# Mutations in a minibinder against a DUF393 domain-containing protein

The target is a DUF393 domain-containing protein from unclassified Cenarchaeum.

Target sequence: MQLPIMLYDDTCKMCHRFALVVDALSGSNLTIIGHYTPEGKRIRKQILDDTATDMFWVITKIGAYGGRAAIIPLIQSILTTKDGLGMKHDDAKCSNECNILLRSYSLVTHSRHIPFEVPRDSI

Starting binder sequence: DFYSEKLKNPKVVKLVVDLLYDVGALAAKEGDEEEVRLARELVEEIAEETGNEEIRKNFEYFVSKARAN

Predicted complex (target, then binder):
Amino acid sequence: MQLPIMLYDDTCKMCHRFALVVDALSGSNLTIIGHYTPEGKRIRKQILDDTATDMFWVITKIGAYGGRAAIIPLIQSILTTKDGLGMKHDDAKCSNECNILLRSYSLVTHSRHIPFEVPRDSI
Amino acid sequence: DFYSEKLKNPKVVKLVVDLLYDVGALAAKEGDEEEVRLARELVEEIAEETGNEEIRKNFEYFVSKARAN
Repeated sequence: MQLPIMLYDDTCKMCHRFALVVDALSGSNLTIIGHYTPEGKRIRKQILDDTATDMFWVITKIGAYGGRAAIIPLIQSILTTKDGLGMKHDDAKCSNECNILLRSYSLVTHSRHIPFEVPRDSI
Repeated sequence: DFYSEKLKNPKVVKLVVDLLYDVGALAAKEGDEEEVRLARELVEEIAEETGNEEIRKNFEYFVSKARAN
């Protein structure tokens, strides 16, 4: 599985809408995984822990970042992905409400950081 | 180069900088000066790439205001 990866709560409607905005901004080139999918459970077992479901995560080659700590790696991941036709979709779907949702989500999440001793290319 | 292509979309720029203002302010409020520094570095890259110095001024305003409270 190619890094970076965004991991989010796929049982939460607000969190799912956040993931859809991220997907649109990244031109569908960022790997986005739900916490409660088989892949999400495997990632939590391998890299995180069972209590990691209360925040979203961005997993990079050098570490896992949860909640507020994940915002900067998330932005860097969005800006470095290959651009697609997502700009037209963003215009249609990304409004002031989307911006408010993203900011509200980032303000209420916790902050965690799990560094890797050795950089990883995949998980 | 990869940054500059996405940063041509003003909606992307607005969303990204608004998030960075929030991160900077919250980090400053909690005394996490390393996170403030990392956020500032990205803000400065975006301001340079877009030619918009208002972005840098806004970031410092929100950080400064968070420290005063």

All structures and binding effects are computed rather than measured.

(1) The first mutant changes the starting binder's Y to F at position 3, D to E at position 18 and L to H at position 42. On the target, these residues originally contact L79 and T80, N99 and R103, and I75 and Q76, respectively. When the mutations are modeled, the complex is greatly destabilized. Contacts with target T80, R103 and I75 are lost at these positions, although binder H42 reaches I72 and hydrogen-bonds to Q76. A polar ring may suit the hydrophobic I75 poorly, but its effect is not isolated.

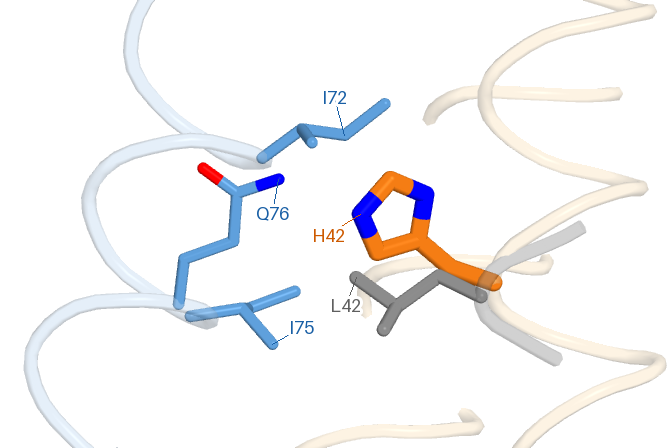
L to H at position 42 beside target I72, I75 and Q76, with the old side chain gray, the new orange and target residues blue. Dashes in these pictures mark polar contacts in a single prediction; the description keeps to bonds found in a majority of the models.

(2) F to I at position 2 and V to P at position 16 replace residues resting on target T80 through K82 and on I75, respectively. The predicted complex is about as tight as with the running best, still the starting design. Binder I2 moves to target L79 and P16 keeps I75, so hydrophobic contact apparently survives despite proline's tendency to disturb helices.

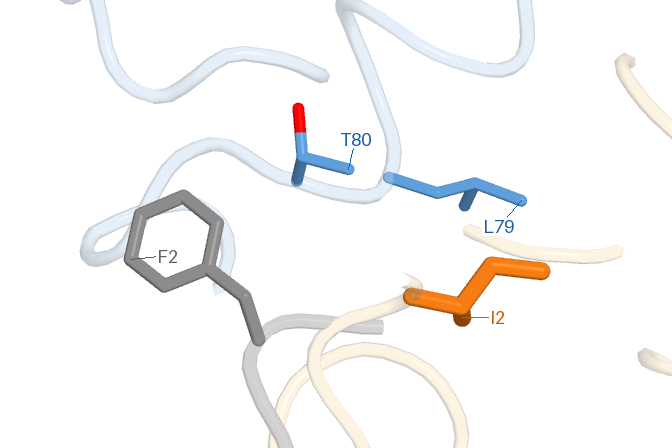
F to I at position 2 near target L79 and T80, with the old binder superposed on the new pose.

(3) A to Y at position 27 enlarges a helix 2 residue that only grazes target R68. With this swap, the binder is predicted to end up much weaker. The tyrosine lies against R68 and hydrogen-bonds to its backbone, but binder L19 loses target L102. The bulky ring may unseat the helix.

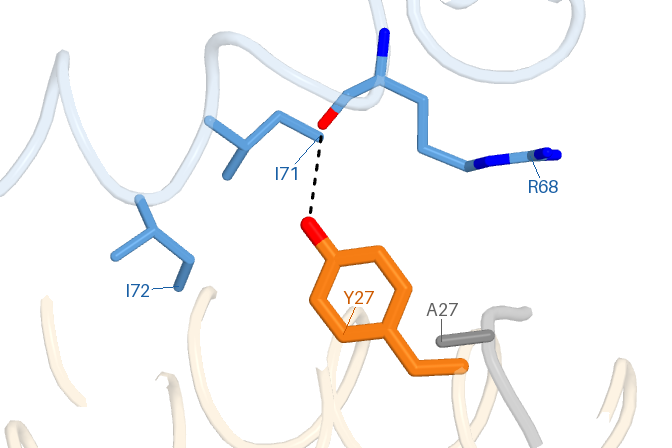
A to Y at position 27, with target R68, I71 and I72.

(4) This mutant combines F to I at position 2, Y to V at position 3 and E to Q at position 35. The aromatics cover target L79 through K82, and the glutamate forms a salt bridge with target R68. Predicted binding goes down. Binder I2 and V3 still touch that stretch, whereas Q35 merely brushes the target. Losing the charge pair is a plausible cause, though V3 may contribute.

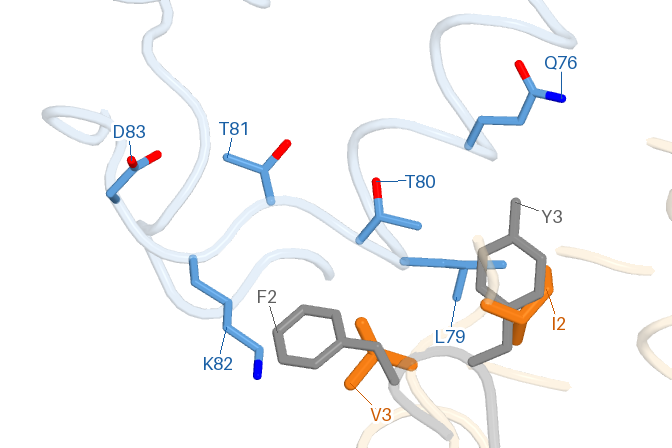
Y to V at position 3 and F to I at position 2, with target L79 through D83.

(5) K to W at position 6 replaces a helix 1 lysine that lies against target L79 and hydrogen-bonds to the backbone of L25 and I78. When it is introduced into the running best, predicted binding is greatly weakened. Tryptophan keeps only the L25 bond, and the binder shifts. Lysine's flexible ammonium tip probably bridges backbone carbonyls in a way a rigid indole cannot.

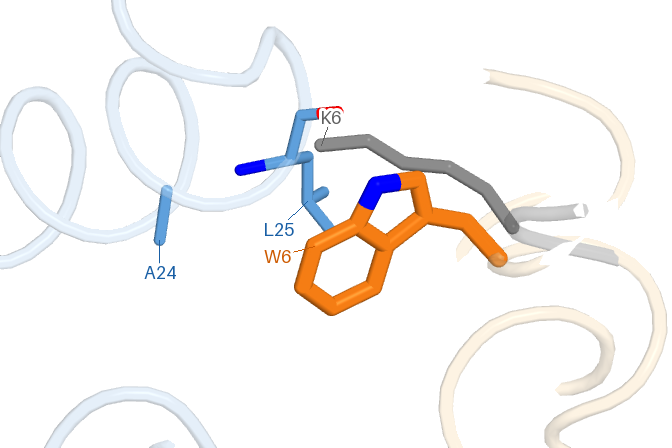
K to W at position 6 near target A24 and L25, with the old binder superposed on the new pose.

(6) L to M at position 19 and L to M at position 42 alter two leucines touching target I75; the first also meets L102 and R103, the second Q76. The modeled complex is stabilized, and this mutant becomes the running best. Binder M19 trades target R103 for I71, M42 keeps its partners, and binder L26 gains target Y105 and V108. Flexible methionines may let the helices settle better, though neither is tested alone.

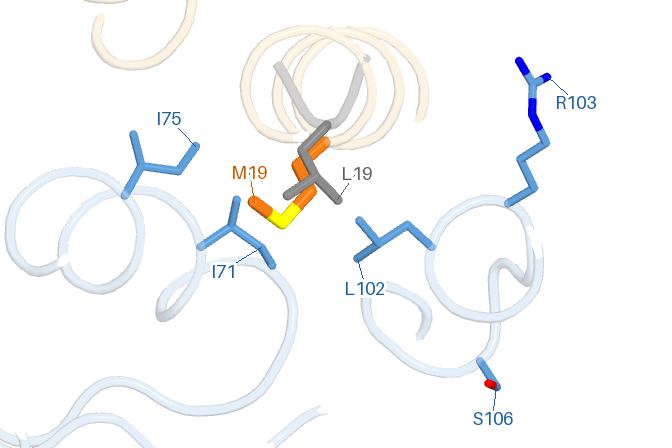
L to M at position 19, with target I71, I75, L102 and R103.

(7) F to Y at position 2 and L to A at position 26 change a residue near target T80 and one contacting target R68, Y105 and V108. The complex is predicted to be about as tight as with the running best, which is retained. Binder Y2 touches T80, and A26 keeps only R68, suggesting that leucine's additional contacts contribute little.

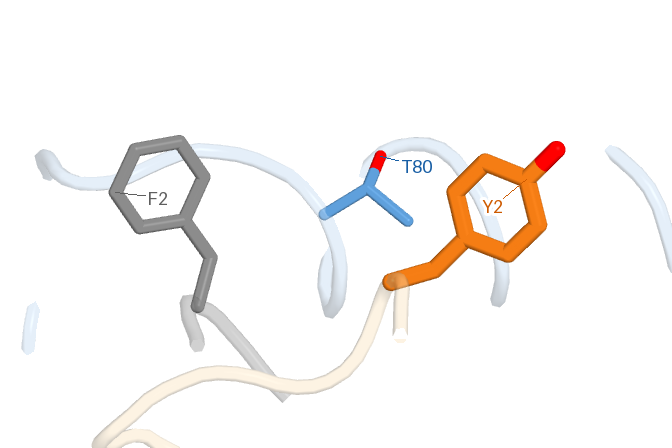
F to Y at position 2 near target T80, with the old binder superposed on the new pose.

(8) L to Y at position 38 alters a helix 3 residue in marginal contact with target I72. The swap yields a weaker predicted binder. Tyrosine engages I72 no better, binder E35 loses a hydrogen bond to target S111, and binder L26 exchanges target Y105 and V108 for L107. The cost seems indirect.

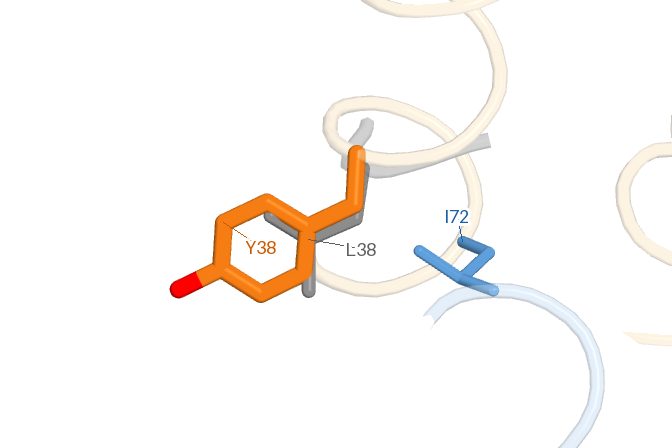
L to Y at position 38, with target I72.

(9) This mutant carries Y to R at position 3, A to M at position 27 and E to K at position 35. The tyrosine contacts target L79 and T80, the alanine grazes R68, and the glutamate bonds with R68 and S111. Predicted binding falls sharply. The binder shifts: its R3 has no stable partner, and although M27 meets target R68, K35 leaves it. Repulsion between like charges may be partly responsible.

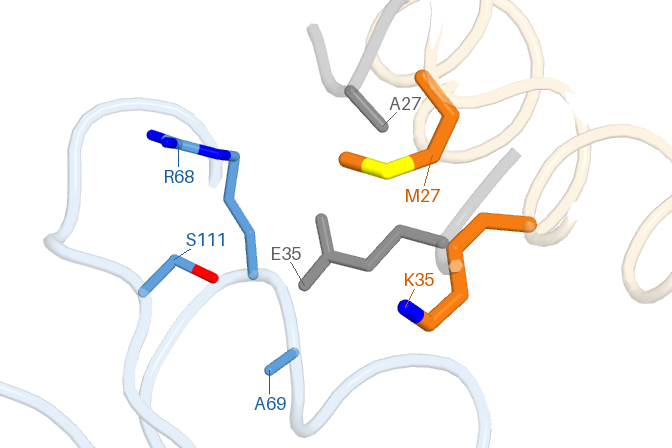
E to K at position 35 and A to M at position 27, with target R68, A69 and S111.

(10) K to W at position 6 accompanies V to M at position 16. The lysine here hydrogen-bonds to target L25, I78, T81 and D83, and the valine rests on I75. Introduced into the running best, the pair greatly weakens predicted binding. The binder cannot be placed reliably, so its new contacts are unknown, but mutant 5 suggests that replacing the lysine could suffice.

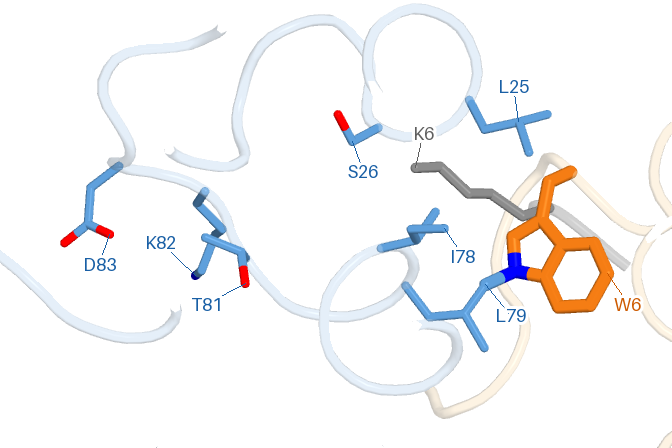
K to W at position 6, with target L25, I78, L79, T81 and D83.

(11) A to H at position 39 enlarges a helix 3 residue that scarcely reaches target I72. When it is modeled, the complex is stabilized, giving a new running best. Histidine sits against I72, binder L15 gains target L25 and L101, and binder M19 gains target F18, although binder K6 loses some hydrogen bonds. The ring probably fills space that alanine leaves empty.

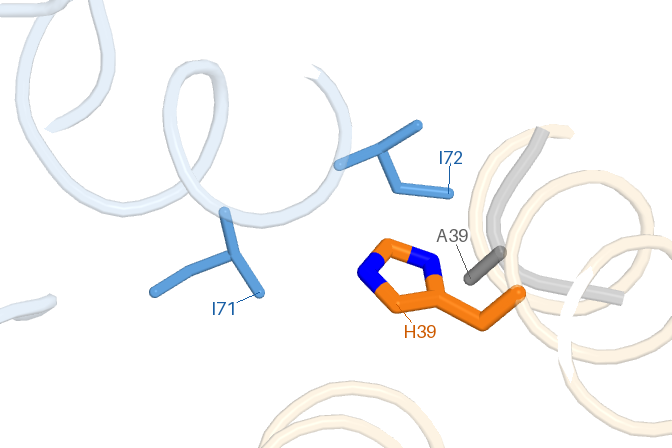
A to H at position 39, with target I71 and I72.

(12) Helix 2 receives K to I at position 11, V to M at position 23 and E to N at position 30. The lysine skims target L25, the valine contacts R68 and I71, and the glutamate pairs with R68. The predicted complex is far looser than with the running best. Binder I11 grazes target C94, M23 keeps only I71, and N30 has no lasting contact. Crowding at position 23 or the lost charge could be responsible.

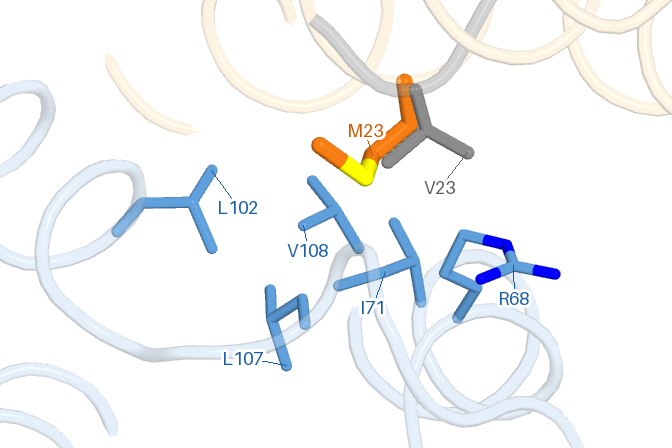
V to M at position 23, with target R68, I71, L102, L107 and V108.

(13) M to F at position 42 replaces a residue lying across target I72, I75 and Q76. With this swap, the binder is expected to end up weaker. Phenylalanine touches the same residues, so the contacts do not explain the result; a rigid ring may simply fit less well.

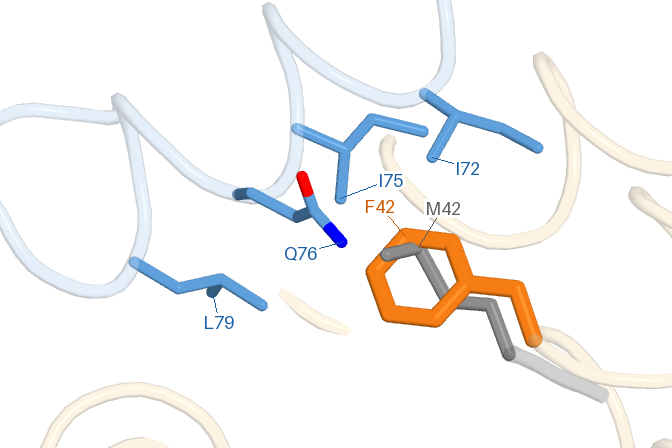
M to F at position 42, with target I72, I75, Q76 and L79.

(14) D to E at position 18 lengthens a residue that now hardly touches target R103. Predicted binding stays put, and the mutation is not kept. Glutamate finds no consistent partner, suggesting that this position is peripheral here.

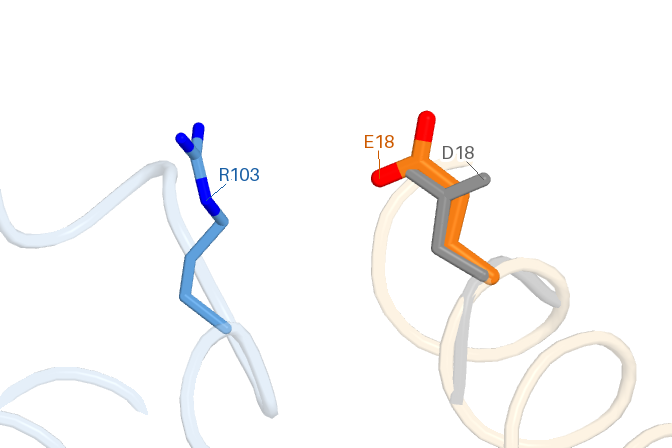
D to E at position 18, with target R103.

(15) This mutant combines M to L at position 19, D to M at position 22 and V to A at position 23. The methionine contacts target F18, I71, I75 and L102; the aspartate pairs with R103 and touches Y105; the valine meets R68 and I71. Predicted binding is improved, and the mutant becomes the running best. The binder shifts, with L19 keeping the same partners, A23 retaining I71, and M22 spanning target L102, Y105, L107 and V108. Covering this hydrophobic patch may outweigh the salt bridges lost at binder positions 22 and 30, although no mutation is isolated.

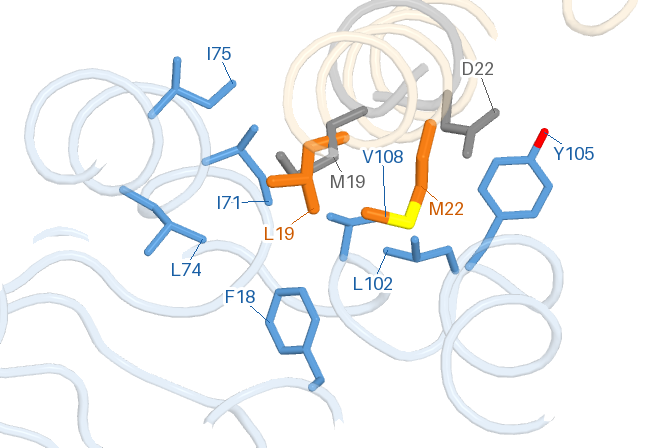
M to L at position 19 and D to M at position 22, with target F18, I71, I75, L102, Y105 and V108.

(16) K to Y at position 6 accompanies A to V at position 23. The lysine bonds to the backbone of target S26 and I78, and the alanine touches I71. The modeled complex is greatly destabilized. No dependable binding arrangement emerges; by analogy with mutant 5, losing the lysine is the likelier cause.

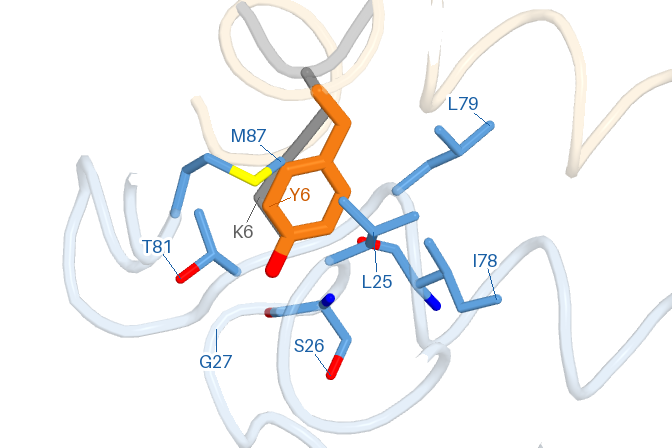
K to Y at position 6 near target S26, I78, L79 and T81, with the mutant superposed on the earlier pose.

Mutant 15 is the best overall and is predicted to bind far better than the starting design, with a confidently modeled interface. It carries M22, A23, H39 and M42, with leucine restored at position 19.

Final binder sequence: DFYSEKLKNPKVVKLVVDLLYMAGALAAKEGDEEEVRLHREMVEEIAEETGNEEIRKNFEYFVSKARAN

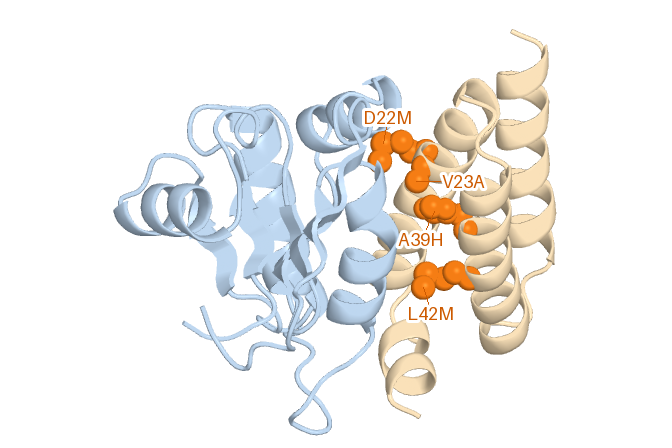
The final complex, with the target pale blue, the binder pale orange and side chains that differ from the start as orange spheres.

The predictions favor hydrophobic coverage of the target helix bearing I71, I72, I75 and L79. Binder V16, L19 and L20 supply aliphatic contacts, with histidine preferred to alanine at position 39 and methionine to phenylalanine at position 42. Methionine at position 22, facing target L102, Y105, L107 and V108, is favored together with L19 and a small residue at position 23.

They also favor two polar anchors on the binder: lysine at position 6 for the target backbone and, less certainly, glutamate at position 35 for target R68. Binder positions 2, 18 and 26 appear tolerant of the changes tried. The substitutions to avoid are aromatics at position 6, bulky residues at position 27, tyrosine at position 38 and, probably, anything that removes the negative charge at position 35.